The target is an acyl-CoA thioesterase from Eubacteriales.

Target sequence: MLFETKIKVRYQETDQMGIAHHSVYPIWYEEARTNFIKFCLNISYSEIEKIGILFPLSKLNCKYIKPALYEDILTIHTFLKNISPVKLEFEYKIYKNNELINTGYTEHPFVNKDFKLINLKKQNLELYNIINSAYKN

Starting minibinder: GRSQETIRRMDELHARAEAGDDAAAEEIFQLLAAPDEDDEELASYVDRKWDAFSDVFYRYFKRQQRRLRNQ

This is the structural model for those sequences.
């Protein structure tokens, strides 16, 4: 399952050469991931948080292939790479004019509000099945 | 058996993770993420050790958050 998010590179995201800082890519991934969860899974982060489940970032990989410039329109493809009882994994591919310029990966453990690891399959089987069904389809 | 080999490995990893070995803590986490659903002995072991594994995961996770802030 794939979702597309469009980003326009903002002035404050760039250095004095008009090149996007390497540090803004995880923010773009977060927006893309939030859209995936909302539109592909039909779930909001706020609703998940109300039931006491968090999935914070535990691992981040970024590969910078070509620069993004101020005013560029980027297309981010977001993929659910994996689900297990204790984590989610996402992949991201960022395109400018159909050219791949960046790839990303994020890993998200399921934790409670005390940041203790939870087994989502045991703690909320309905949510686990929603995500797992989207992953398998 | 294969279950007992995995259990021995996870006990070893847990002892190393309690001593501050982040790679051991991460390996426990990855093992929990790829369960053998048919292995009832391993599943029972994991249930008994869940609090211990969650404690070492918490310490590992805090260090990971610090590292990610510095990227």
């Amino acid at each position: 399952m794939l979702f597309e998010t469009k980003i326009k590179v903002r002035y404050q995201e760039t250095d004095q050469m008009g090149i996007a800082h390497h540090s803004v890519y995880p923010i773009w991934y977060e927006e893309a991931r939030t859209n995936f969860i909302k539109f592909c899974l039909n779930i909001s982060y706020s609703e998940i948080e109300k039931i006491g489940i968090l999935f914070p970032l535990s691992k981040l990989n970024c590969k910078y292939i070509k620069p993004a410039l101020y005013e560029d329109i980027l297309t981010i493809h977001t993929f659910l790479k994996n689900i297990s009882p204790v984590k989610l994994e996402f992949e991201y591919k960022i395109y400018k004019n159909n050219e791949l310029i960046n790839t990303g990966y994020t890993e998200h453990p399921f934790v409670n509000k005390d940041f203790k690891l939870i087994n989502l399959k045991k703690q909320n089987l309905e949510l686990y099945n929603i995500i797992n069904s989207a992953y398998k389809n | 058996g294969r279950s007992q080999e995995t259990i021995r490995r996870m006990d070893e990893l847990h002892a190393r993770a309690e001593a501050g070995d982040d790679a051991a803590a991460e390996e426990i986490f990855q093992l929990l993420a790829a369960p053998d659903e048919d292995d009832e002995e391993l599943a029972s072991y994991v249930d008994r050790k869940w609090d211990a594994f969650s404690d070492v995961f918490y310490r590992y996770f805090k260090r990971q958050q610090r590292r990610l802030r510095n990227q």

None of these binders has been made or tested, so every structure and binding effect here is a prediction.

Trial 1 compares P35V with the starting design, and the computed outcome is positive for binding. The binder's loop residue P35 rests against target P85, whereas valine finds no lasting partner. Elsewhere, binder W50 gains contact with target V86, while binder L32 loses it. Removing the rigid proline may let the helices settle differently, but the contacts do not clearly explain the gain. This design becomes the parent sequence, the baseline for further edits.

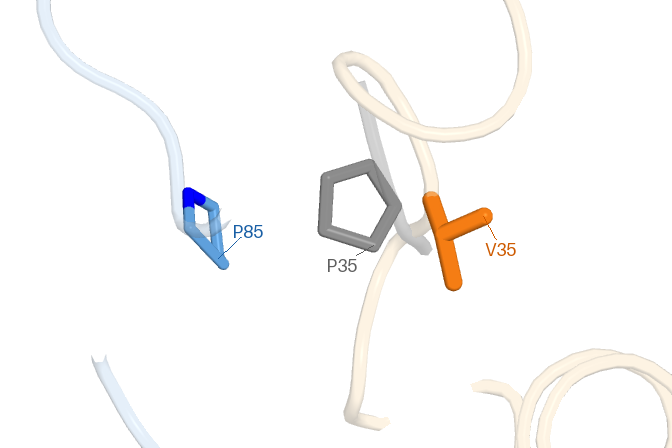
P35V beside target P85, with the old side chain in gray, the new one in orange and target residues in blue. Each close-up shows one of several predicted models, with close polar atoms joined by dashes; only those that persist from model to model count as bonds in the text.

In trial 2, the predicted outcome of S54A is no real change in binding. S54, in the binder's third helix, hydrogen-bonds to the backbone of target L117, while alanine only grazes K116 and L117. That bond appears dispensable, perhaps because water can satisfy the backbone equally well. The edit is not kept.

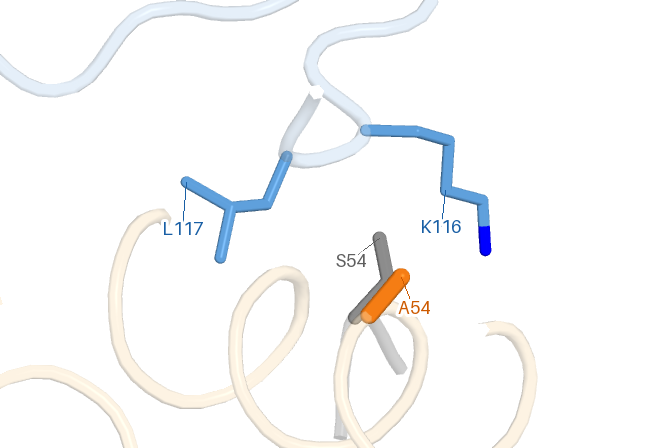
S54A with target K116 and L117.

In trial 3, F29K, A33Y and Q65S together are expected to lower affinity sharply. In the parent sequence's second helix, F29 lies against target V86, K87, E107, P109 and L117, and A33 against K87. The variant cannot be placed reliably on the target, so its contacts are unknown. A charge in a largely nonpolar site or a ring in place of a methyl could each be costly, but neither is isolated here. All three edits are dropped.

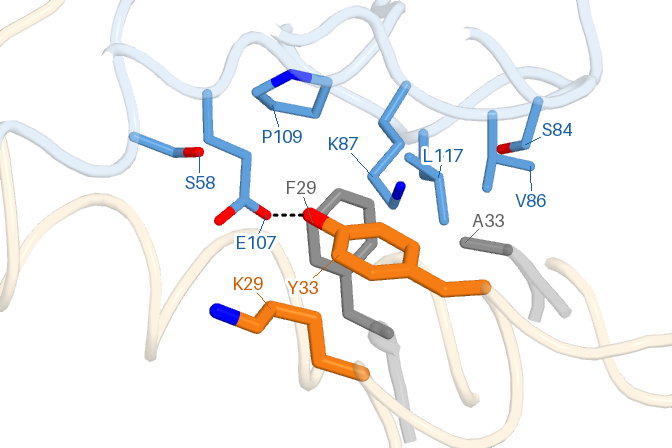
A33Y and F29K with target residues including V86, K87, P109 and L117.

In trial 4, the complex bearing Q65S alone is likely no different from that of the parent sequence, which stays. Binder Q65, late in the third helix, only skims target L57 and S58, and serine skims L57. This points to the other two edits as the source of the previous loss.

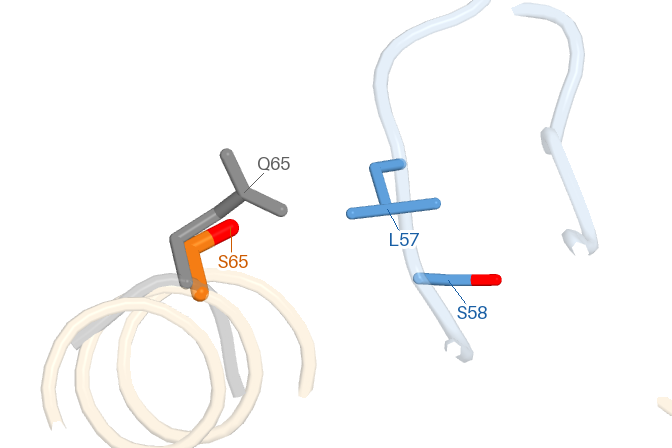
Q65S near target L57 and S58.

Trial 5 makes Y58W, which on this prediction would weaken binding. In the third helix, Y58 lies against the target loop at F115 and K116. Tryptophan keeps only F115, and a new hydrogen bond from binder Q65 to the target's L57 backbone does not compensate. The larger ring may fit this loop poorly, and it is discarded.

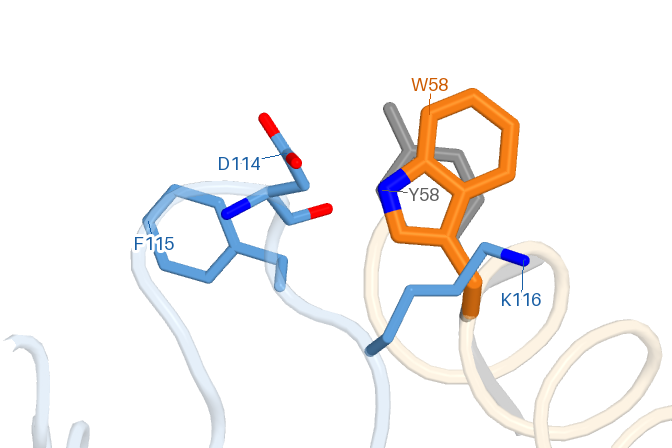
Y58W with target D114, F115 and K116.

Trial 6 combines E26D, I28L and K62L, for a predicted gain of affinity. In the second helix, D26 preserves the salt bridge to target K59 and remains near the like-charged E107, while position 28 has no stable target contact with either residue. In the third helix, L62 reaches target F115, which lysine did not. Binder Q65 also bonds to the target's L57 backbone, although S54 loses its backbone bond. Leucine against an aromatic ring is a plausible source of the gain, but the edits are not separated. All three enter the parent sequence.

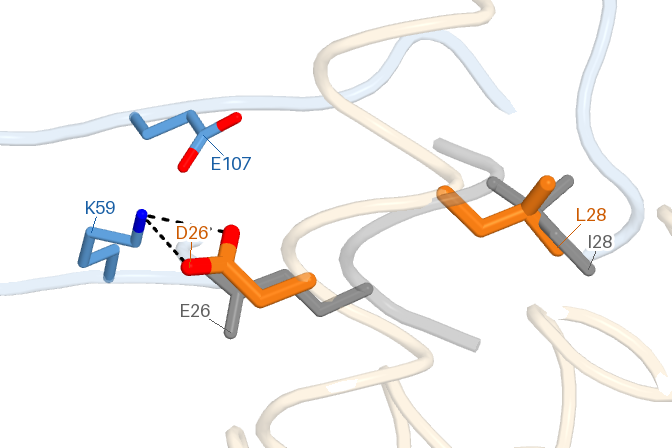
E26D and I28L with target K59 and E107.

Trial 7 compares W50F, Y58A and Q65S with this new parent sequence, and the computed outcome is flat. In the third helix, W50 spans target V86, L117, I118 and N119, while phenylalanine holds only L117 and I118. A58 still meets F115 and K116, but S65 gives up the backbone bond. Binder L32 now contacts target V86 and L117, possibly making up for the smaller ring. None of the edits is kept.

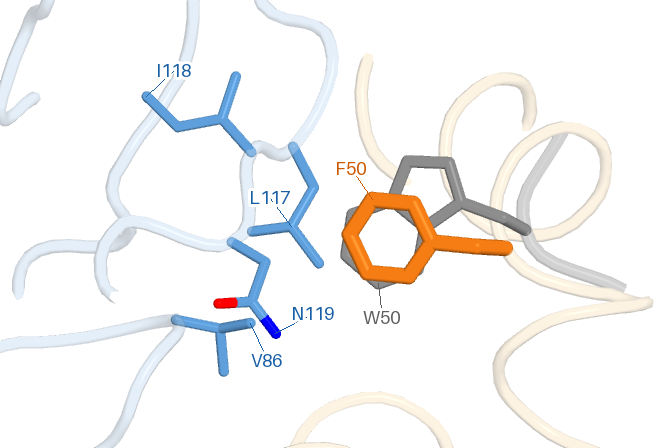
W50F with target V86, L117, I118 and N119.

Trial 8 returns to S54A, and the predicted outcome is no real change in binding. Serine now only brushes target K116 and L117, and alanine brushes K116, so there is little to lose. The parent sequence keeps serine.

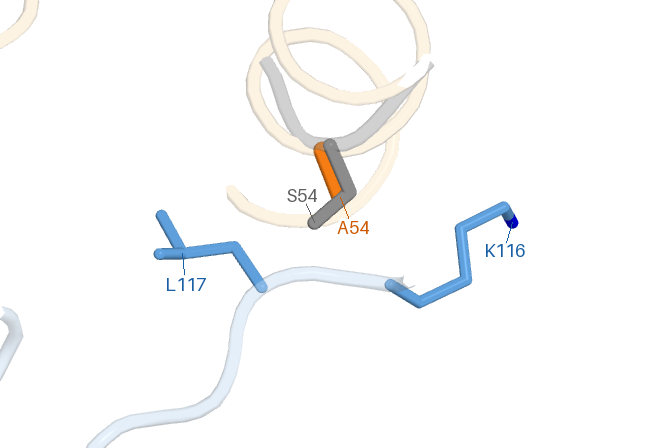
S54A beside target K116 and L117.

In trial 9, A33R is expected to lower affinity greatly. Alanine sits against K87 on a target strand. Arginine adds contact with S84 and a salt bridge to E89, but brings its positive charge close to K87. Repulsion, crowding or both probably outweigh the new bridge, and the edit is dropped.

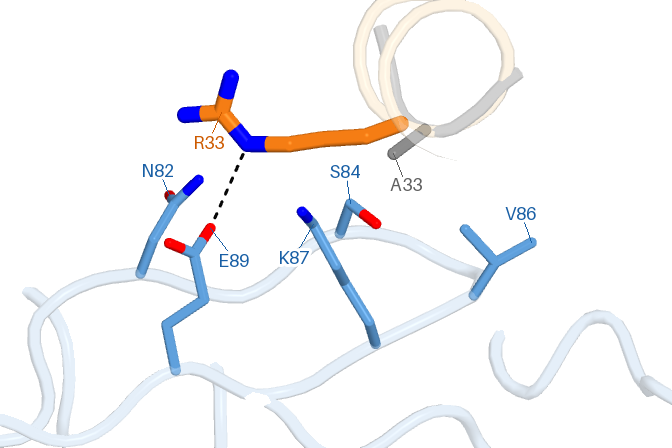
A33R with target N82, S84, V86, K87 and E89.

In trial 10, the complex bearing L62I is likely as tight as before. Both isomers lie against target F115, suggesting that this nonpolar contact tolerates either branching pattern. Leucine stays.

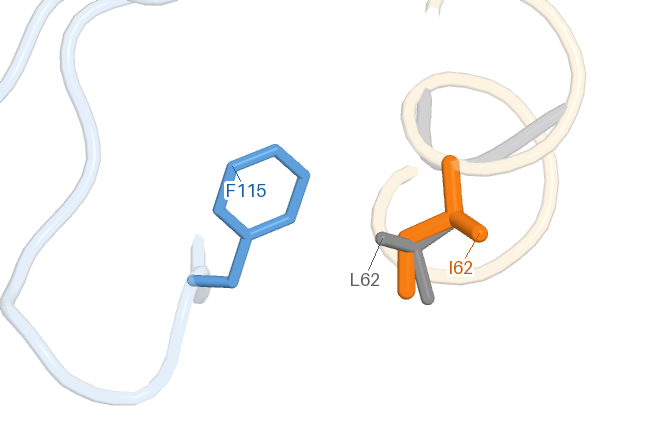
L62I against target F115.

Trial 11 makes L32F, L62M and Q71H, which on this prediction would weaken binding. In the second helix, F32 presses on target V86 and L117, which leucine only grazes. M62 retains F115, and the terminal H71 skims target S23 much as glutamine does. The contacts offer no clear cause, and no single edit can be blamed. The parent sequence is unchanged.

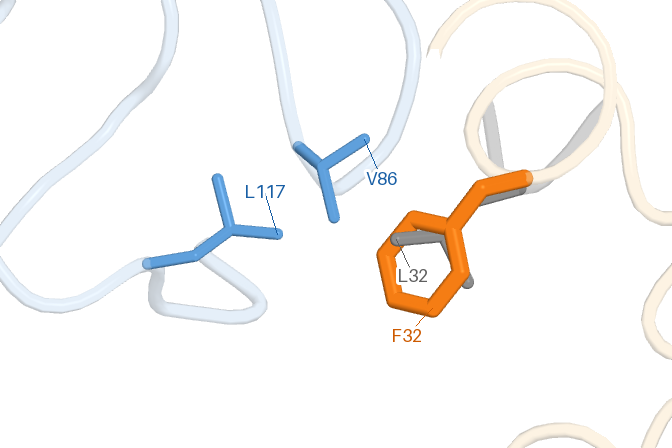
L32F with target V86 and L117.

Trial 12 combines Q4R, R8A and Y58A, with no predicted change in affinity. Positions 4 and 8, in the first helix, have no persistent target contact before or after. A58 keeps F115 and K116, while binder F61 shifts from target F115 to V111 and L117. The tyrosine ring again seems replaceable, though the edits are not carried forward.

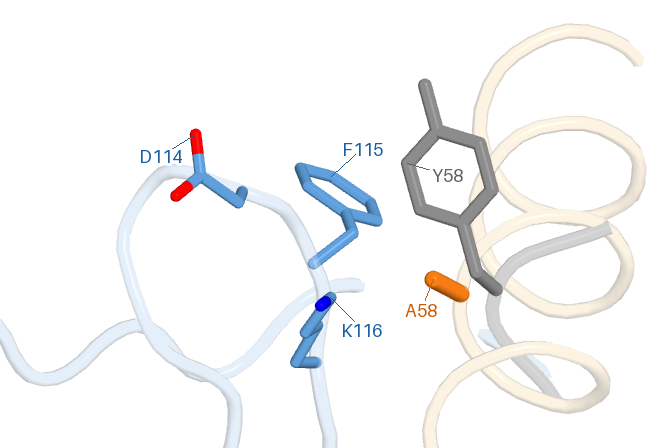
Y58A with target D114, F115 and K116.

Trial 13 compares S54Y with the parent sequence, and the computed outcome is negative for binding. Tyrosine leans on target K116, which serine hardly reaches, but binder D55 loses its salt bridge to that lysine and Y58 loses contact with it too. The ring seems to displace more useful partners, so it is rejected.

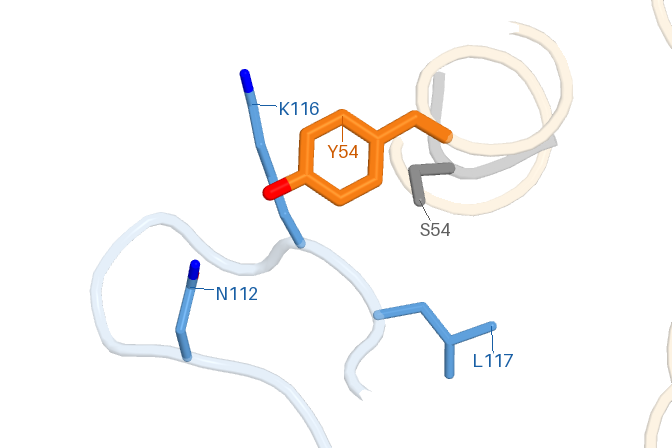
S54Y with target N112, K116 and L117.

In trial 14, the predicted outcome of A33E is a loss of binding. Glutamate forms a salt bridge with target K87 and a hydrogen bond with N82, but approaches the like-charged E89. Binder Q30 loses its hydrogen bonds to target K87 and E107, and F29 loses contact with E107. Since both charges fare worse than alanine, size may be the shared problem. Alanine stays.

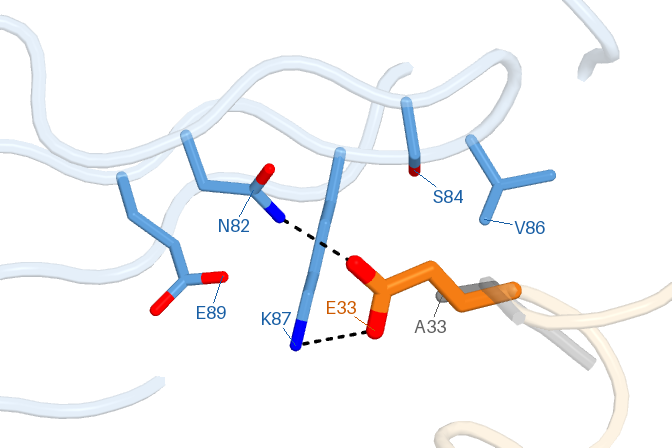
A33E with target N82, S84, V86, K87 and E89.

In trial 15, Y58M is expected to leave affinity intact. Flexible methionine keeps both target F115 and K116, and binder F61 adds V111 and L117. Position 58 apparently needs no aromatic ring, and only the bulkier tryptophan has cost anything. The parent sequence retains tyrosine.

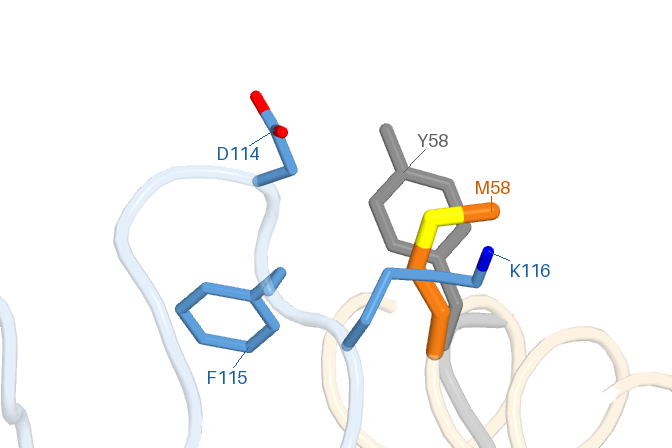
Y58M with target D114, F115 and K116.

In trial 16, the complex bearing A33M is likely much looser. Methionine extends beyond target K87 to N82, S84 and E89, yet on the third helix, binder Y58 loses target K116 and F61 loses S58 and P109. Methionine is uncharged, which strengthens the inference that a long side chain here disturbs how the binder sits. The edit is dropped.

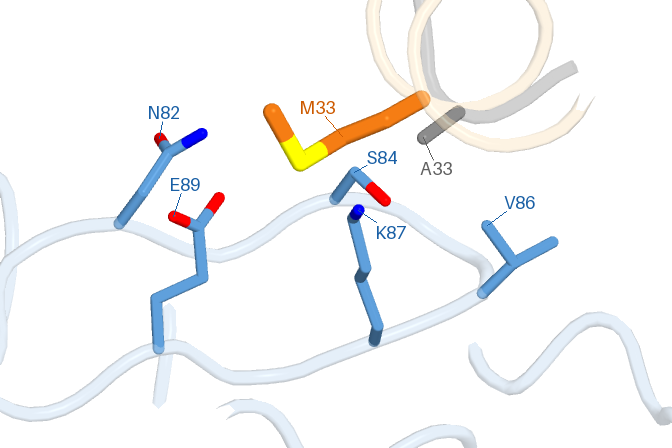
A33M with target N82, S84, V86, K87 and E89.

Trial 17 makes S54A, Y58A and Q65S, which on this prediction would make binding no different. A54 remains at the fringe of target K116 and L117, A58 keeps F115 and K116, and S65 keeps F115 without the backbone bond to L57. Binder L32 gains target V86 and L117, and W50 bonds to the L117 backbone, perhaps offsetting the trimming. The edits are not adopted.

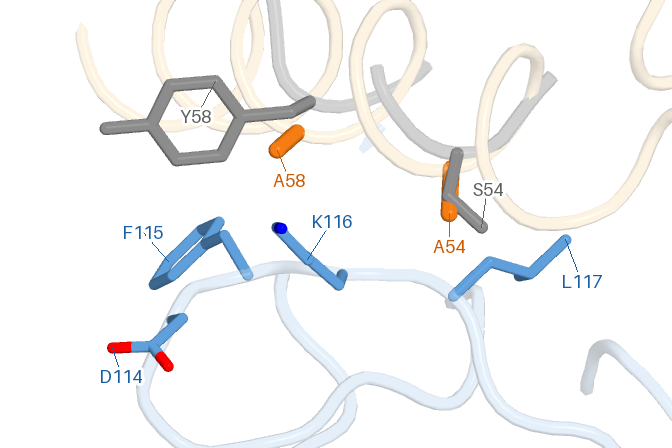
Y58A and S54A with target D114, F115, K116 and L117.

The best design overall comes from trial 6. It carries E26D, I28L, P35V and K62L, and is predicted to bind more tightly than the starting design.

Final sequence: GRSQETIRRMDELHARAEAGDDAAADELFQLLAAVDEDDEELASYVDRKWDAFSDVFYRYFLRQQRRLRNQ

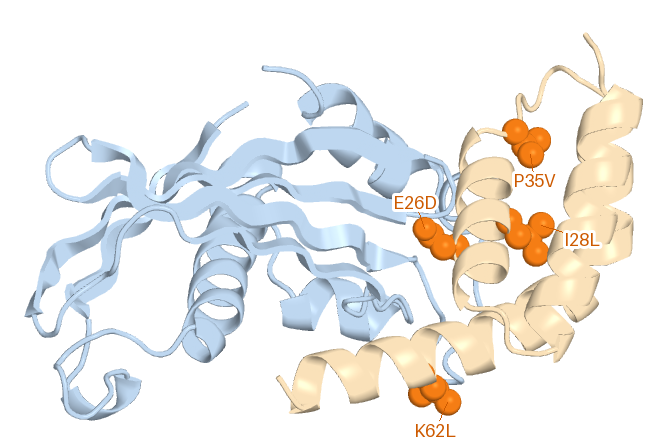
The final complex, with the target in pale blue, the binder in pale orange and side chains that differ from the start as orange spheres.

The predictions favor a binder whose second and third helices cover the target's nonpolar surface around V86, P109, F115 and L117. Binder F29, W50, F57 and F61 supply the aromatic core, though none was changed alone. Leucine or isoleucine at 62 suits target F115, and L68 covers target L57, K59 and L60. Around this core, binder D26, E37, D55 and D47 pair with target K59, K121, K116 and K122, respectively, while Q30 hydrogen-bonds to target K87 and E107. Valine is favored over proline in the binder's loop at 35.

The clearest modelled preference is for small side chains at two binder positions: alanine at 33, and serine or alanine at 54. Position 58 accepts tyrosine, methionine or, alongside other edits, alanine, and 65 tolerates serine. The predictions argue against long side chains of any charge at 33, tyrosine at 54 and tryptophan at 58, since the contacts these bring tend to come at the expense of existing ones or alongside a clash of charges.